The surface that the binder covers on its target, a DUF6575 domain-containing protein from Chloroflexota, is built from strands and loops in which aromatic side chains lie among charged, mostly acidic ones. The binder is a helical minibinder of 63 residues. All structures and binding effects described here are computed, and none is measured.

Target sequence: MLSEIKGTLLPKPPLRRLSLDLVLDYYDRPRILLERDPEGQLYLVWWSDEDGDLERWICLPLGKSRLLAISSGAMSPREAMDNPEDGYLLAVDTDTTDTIVRAVKTTTAAFPQDALPRPEATLIIPMPVSL

Starting binder sequence: MSEEERERREQLEVMKPFLEREARRGNERAARLLSIVERAPNPSSPSFDFLLRRYDRLRREVQ

Predicted starting complex, target first:
Amino acid sequence: MLSEIKGTLLPKPPLRRLSLDLVLDYYDRPRILLERDPEGQLYLVWWSDEDGDLERWICLPLGKSRLLAISSGAMSPREAMDNPEDGYLLAVDTDTTDTIVRAVKTTTAAFPQDALPRPEATLIIPMPVSL
Amino acid sequence: MSEEERERREQLEVMKPFLEREARRGNERAARLLSIVERAPNPSSPSFDFLLRRYDRLRREVQ
């Protein structure tokens, strides 16, 4: 069973699905993605953990400058998550139908160390975004 | 090849025998991880860490 993540629980039904913008890493399936909400807010979506029927995803809101810093290699994904522009990131749990069953506003301090990207990991985004 | 990539390739070779044994014993989590290791062994992927962490957790639980 996934460990509980401390933070502010979001209302489950209105947490909207994000639209795929780009698959950034497809290891065995998409594991790191760039997604947008209907208002155009960009998120770095990073697979964090799984147990049984649940998967946990990190969804980090990104602005233009942060996206450029990550895509150029000037900032690691871990540094971006540790220093979120909006003061938070989301821990999102989904079931086998990709339905969100829990979402929490939180910070990396609430995660086990092994559920976060390694500090030295880099992510090259293959195309410049229109910002 | 970076030192990180070399370390990850070595870690994959360490994972496989353990995962194979546990999968033969009917451990479904081990079977899923083994399937991933066999089909997508890209050590340069940023997602490699999820394999390593899942392996480490499974190993501790079996021990």

At the start, the binder's third helix makes most of the contact, running from target D25 and Y27 across W47 to D49 and D114. Each variant is made from the working design, the best so far, and compared with it.

The first variant combines P41K, S47I and R54K. Binder P41, in the loop before the third helix, grazes target Y27. Within the helix, S47 hydrogen-bonds to target D25, while R54 rests on target W47 and pairs with D49. In the prediction, this variant looks like a step backward. It cannot be placed reliably on the target, so no contacts are available to explain the loss.

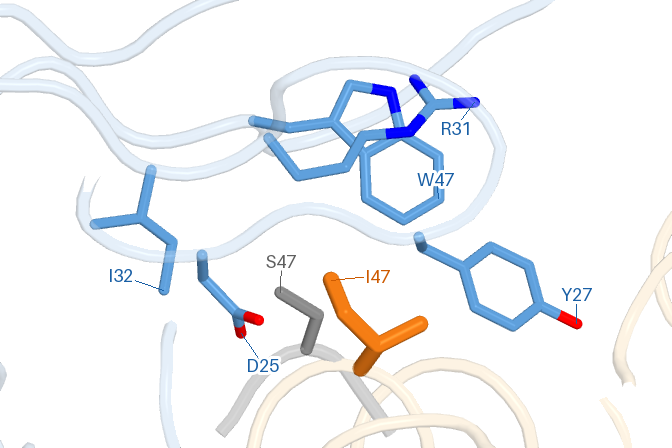
S47I, with the old side chain in gray, the new one in orange, and target D25, Y27, R31, I32 and W47 in blue. Only one of the repeated predictions is pictured each time, with dashes for its possible hydrogen bonds; the text counts only contacts that most of the models share.

F50K, R53Y and R57Q all alter the third helix. F50 lies against target Y27, R31 and W47, R53 hydrogen-bonds to the target backbone at D114 and L116, and R57 forms salt bridges with target D49 and D114. Next to the working design, the variant is predicted to bind worse. Its pose is uncertain, but placing a charge in an aromatic patch is one plausible cost.

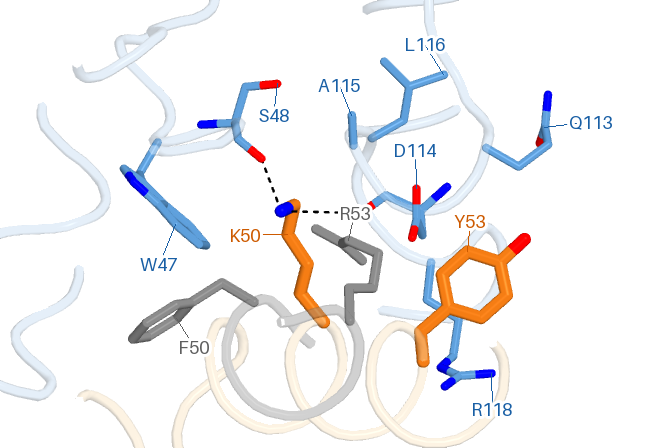
F50K and R53Y, with target W47, S48, D114, L116 and R118.

E4R, D49E and R57P replace a first-helix glutamate with no lasting contact, a third-helix aspartate paired with target R118, and the arginine bridging target D49 and D114. The computed advantage goes to the working design. No dependable complex emerges. Proline lacks a backbone amide hydrogen and may disrupt the third helix, although its effect is not isolated.

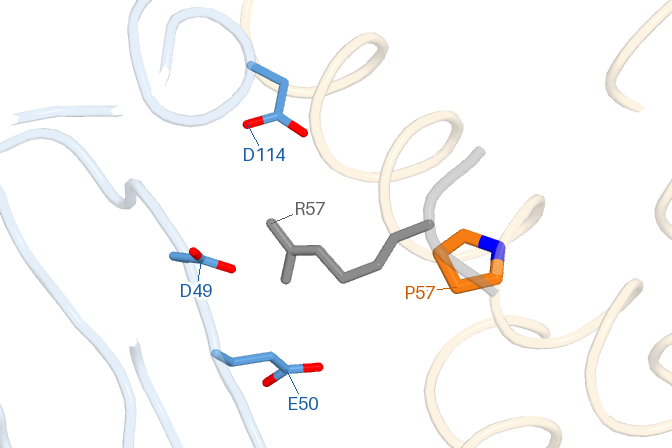
R57P, with target D49, E50 and D114.

P41K and S47I return as a pair, replacing the proline near target Y27 and the serine bonded to target D25. Placed in the working design, they shift predicted binding unfavorably. The pose is again unresolved, so R54K is not needed for such a loss. In this setting, the serine's hydrogen bonds may be given up without compensation.

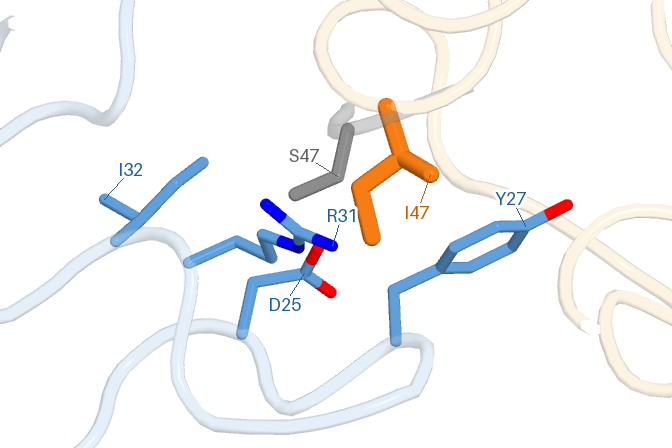
S47I laid onto the earlier design's pose, with target D25, Y27, R31 and I32.

A40G and P41K change adjacent loop residues, of which the alanine rests against target Y27 and the proline only brushes it. The variant is predicted to engage the target more strongly than the working design does, and both replacements are carried forward. G40 makes only faint contact with target Y27 and D28, but the backbone of K41 hydrogen-bonds to that of Y27. Removing proline frees an amide and glycine permits more backbone conformations, which together may let the loop make this bond.

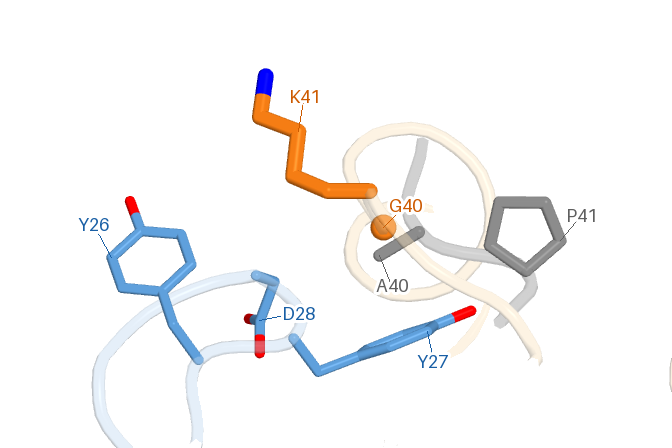
A40G and P41K, with target Y26, Y27 and D28.

The next variant carries I36V, R57K and R60K. I36, in the second helix, contacts target Y27 and D28, while both third-helix arginines pair with target D114, and R57 also with D49. The replacements make the binder bind worse in the model. V36 keeps the same partners, but K57 retains only D114 and K60 has no stable contact. Binder R54 also loses its hold on D114, suggesting a general loosening around these acidic residues.

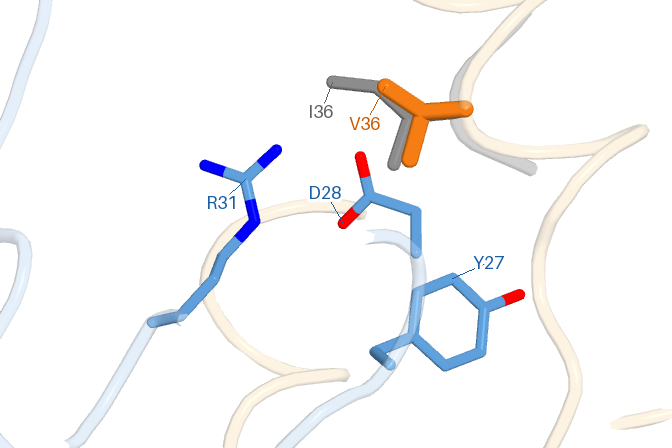
I36V, with target Y27, D28 and R31.

K41I and R53Q replace the loop lysine bonded to the backbone of target Y27 and the arginine bonded to that of D114 and L116. The prediction looks like a large step backward. No trustworthy pose is found. Isoleucine still has a backbone amide, so the shorter reach of glutamine at position 53 is perhaps the likelier cause.

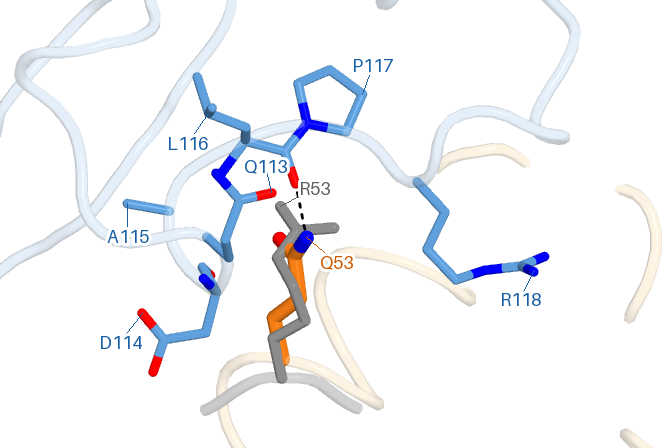
R53Q, with the target loop from Q113 to R118.

R29K and K41H affect a second-helix arginine, now paired with target D51, and the same loop lysine at target Y27. Beside the working design, this variant is expected to bind worse. K29 has no persistent partner, and H41 leans on Y27 without the backbone hydrogen bond. Binder R53 also loses its bond to target L116. A new salt bridge from binder E4 to target R118 apparently does not offset these losses.

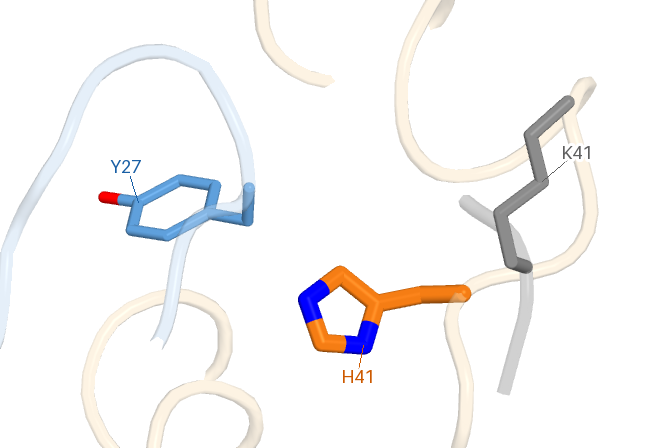
K41H and target Y27, with the old binder laid onto the new pose.

L12Y and R53L change a first-helix leucine that skims target Y27 and the arginine that holds the target backbone at D114 and L116. Predicted binding favors the working design by a wide margin. The variant has no well-defined placement. Leucine's side chain cannot donate hydrogen bonds, which may account for this, although the bulkier tyrosine could also contribute.

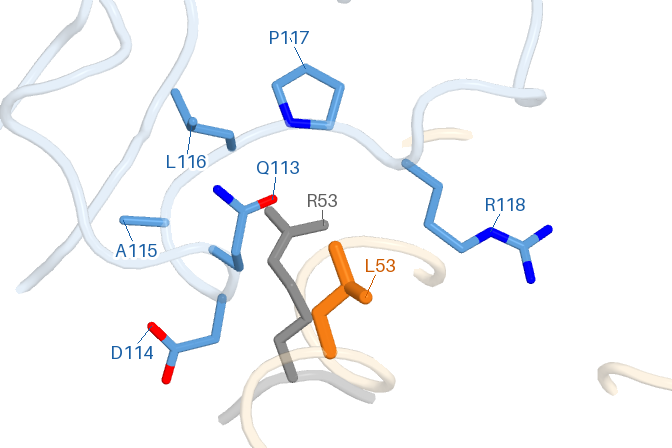
R53L, with target residues Q113 through R118.

I36L and R57Q alter the isoleucine against target Y27 and D28 and the arginine paired with target D49 and D114. Introduced into the working design, they shift computed binding sharply for the worse. Without a reliable pose, the contacts do not explain why such modest substitutions cost so much.

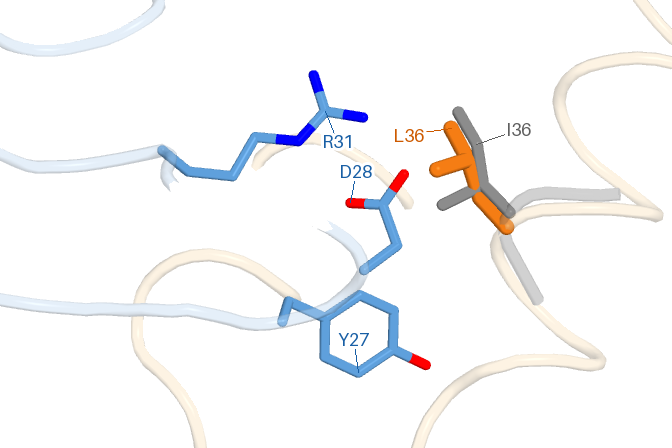
I36L laid onto the earlier design's pose, with target Y27, D28 and R31.

G40M and R57K replace the loop glycine, lightly touching target Y27 and D28, and again the arginine at target D49 and D114. The modelled variant engages the target far less strongly than the working design does. Its position on the target is uncertain. Methionine may crowd or restrict the loop, but its effect cannot be separated from that of the lysine.

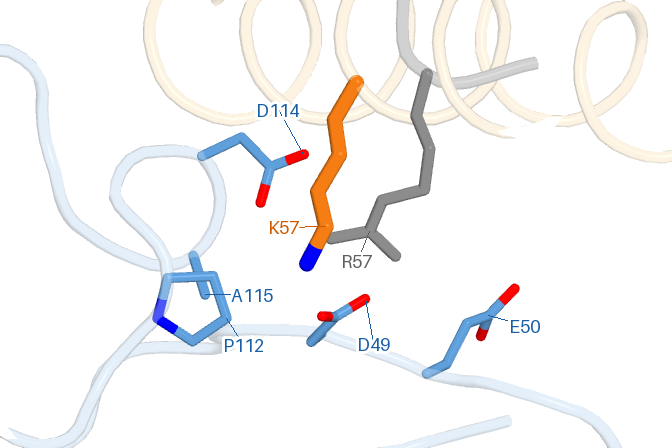
R57K laid onto the earlier design's pose, with target D49, E50, P112, D114 and A115.

R32N and F50D change a second-helix arginine paired with target E50 and the phenylalanine lying on target R31 and W47. Together they make predicted binding much worse. No credible complex results, plausibly because aspartate is costly to bury against tryptophan and adds negative charge near an acidic surface.

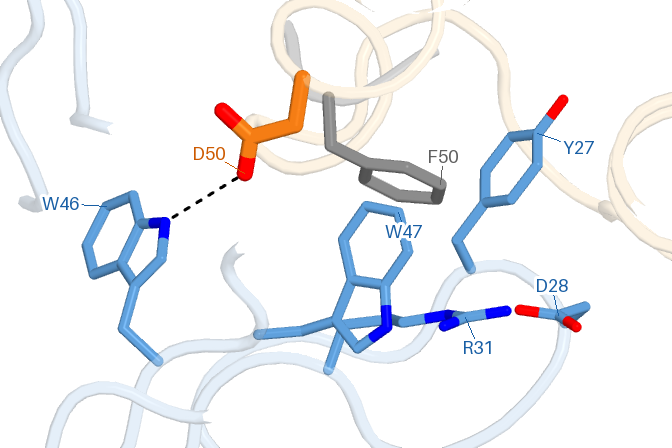
F50D, with target Y27, D28, R31, W46 and W47.

R29Q and R32K replace the second-helix arginines that form salt bridges with target D51 and E50, respectively. The computed result looks like a major setback. The pose is unresolved, but the outcome suggests that this acidic stretch favors the charge or broad hydrogen-bonding group of arginine at one or both positions.

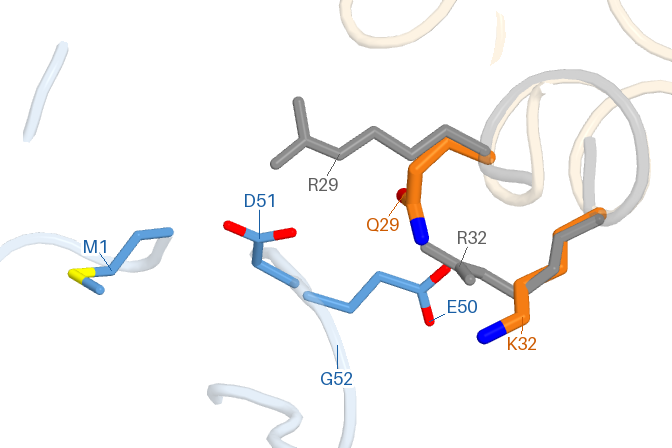
R29Q and R32K laid onto the earlier design's pose, with target E50, D51 and G52.

S47I is now combined with F50M. The serine hydrogen-bonds to target D25 and touches R31, while the phenylalanine lies on target R31 and W47. Relative to the working design, the variant is predicted to bind better, and both replacements are kept. I47 gives up the D25 bonds and nestles among target Y27, R31, I32 and W47. M50 reaches target W46, S48, A115, L116 and P117, and binder P46 and L51 gain contact with target W46 and W47, respectively. Flexible methionine may enter a space that a rigid ring cannot. Since S47I also appears in less favorable variants, its value probably depends on M50, on G40 in the loop, or on both.

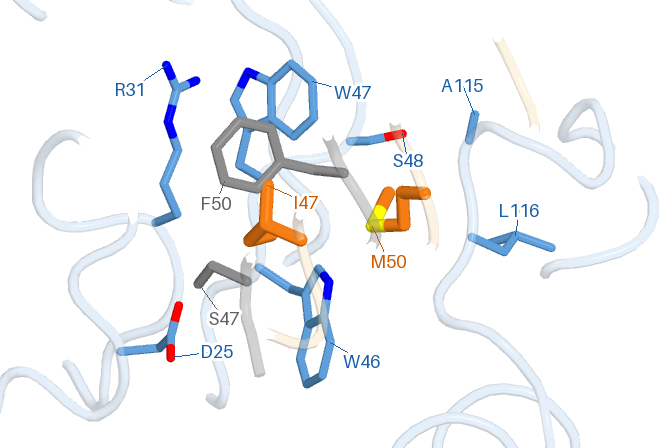
S47I and F50M, with target D25, R31, W46, W47, S48, A115 and L116.

E3P, R54K and R57A follow. E3, at the start of the first helix, has no regular partner. R54 lies against target W47, pairs with D49 and hydrogen-bonds to the backbone of S48 and D114, while R57 now pairs only with target D114. The predicted advantage goes to the variant by a large margin, and it becomes the working design. K54 preserves the arginine's contacts, P3 stays out of the interface, and A57 scarcely reaches D114. Elsewhere, binder R29 gains a salt bridge to target D49, R32 settles against target G52, and R53 bonds to the backbone of target P117. Smaller side chains at 54 and 57 may leave room for these arginines to engage, though no single replacement can be credited.

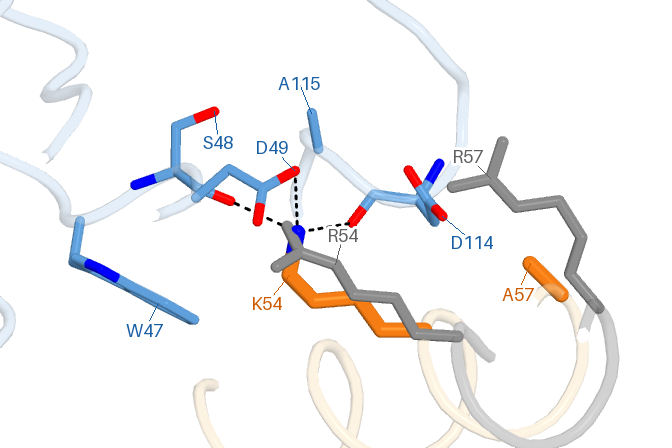
R54K and R57A, with target W47, S48, D49, D114 and A115.

R32Q and K54S replace the arginine bonded to the backbone of target G52 and the lysine held among target W47, S48, D49 and D114. In the working design, they cause a large unfavorable shift in predicted binding. The variant cannot be positioned with confidence. Serine has neither the length nor the charge of lysine, a likely cost to which the change at position 32 may add.

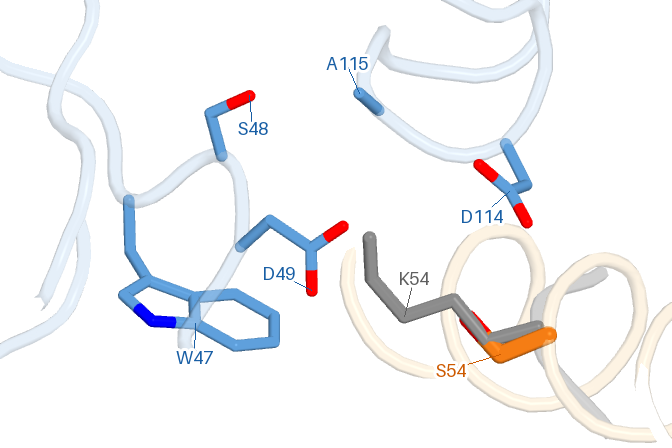
K54S laid onto the earlier design's pose, with target W47, S48, D49, D114 and A115.

The best design overall therefore carries E3P, A40G, P41K, S47I, F50M, R54K and R57A. It is predicted to bind far better than the starting design, and its interface is modelled with confidence.

Final binder sequence: MSPEERERREQLEVMKPFLEREARRGNERAARLLSIVERGKNPSSPIFDMLLRKYDALRREVQ

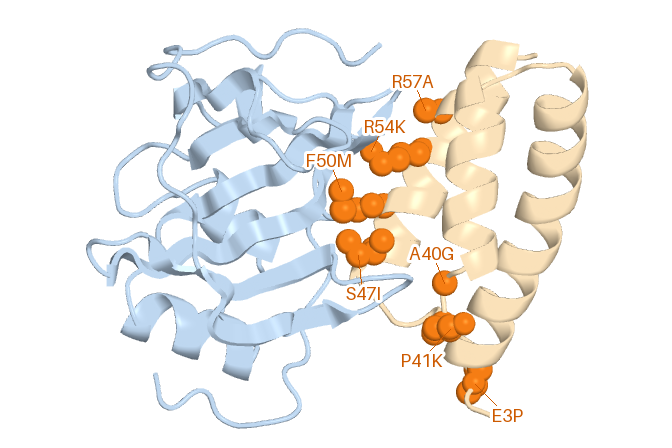
The final complex, with the target in pale blue, the binder in pale orange, and side chains that differ from the start as orange spheres.

For this target, the predictions favor a nonpolar center bordered by long, positively charged side chains. Binder I36, P46, I47 and L51 together cover target Y27, I32, W46 and W47, and M50 extends to the target loop from A115 to P117. I47 and M50 are supported as a pair, as are G40 and K41 in the loop whose backbone meets target Y27. At the border, the favored residues are lysine or arginine at 54, reaching target D49 and nearby backbone, arginine at 53 for the backbone around target L116, and arginines at 29 and 32 for the target stretch from D49 to G52.

The predictions disfavor variants with a charge at binder position 50, a loss of arginine at 29, 32 or 53, serine at 54, valine or leucine at 36, methionine at 40, isoleucine or histidine at 41, or proline at 57, although each is tested only alongside other replacements. Not every salt bridge needs preserving, since the best design has alanine at 57. The modelled interface appears to reward where a positive side chain reaches more than how much positive charge the binder carries.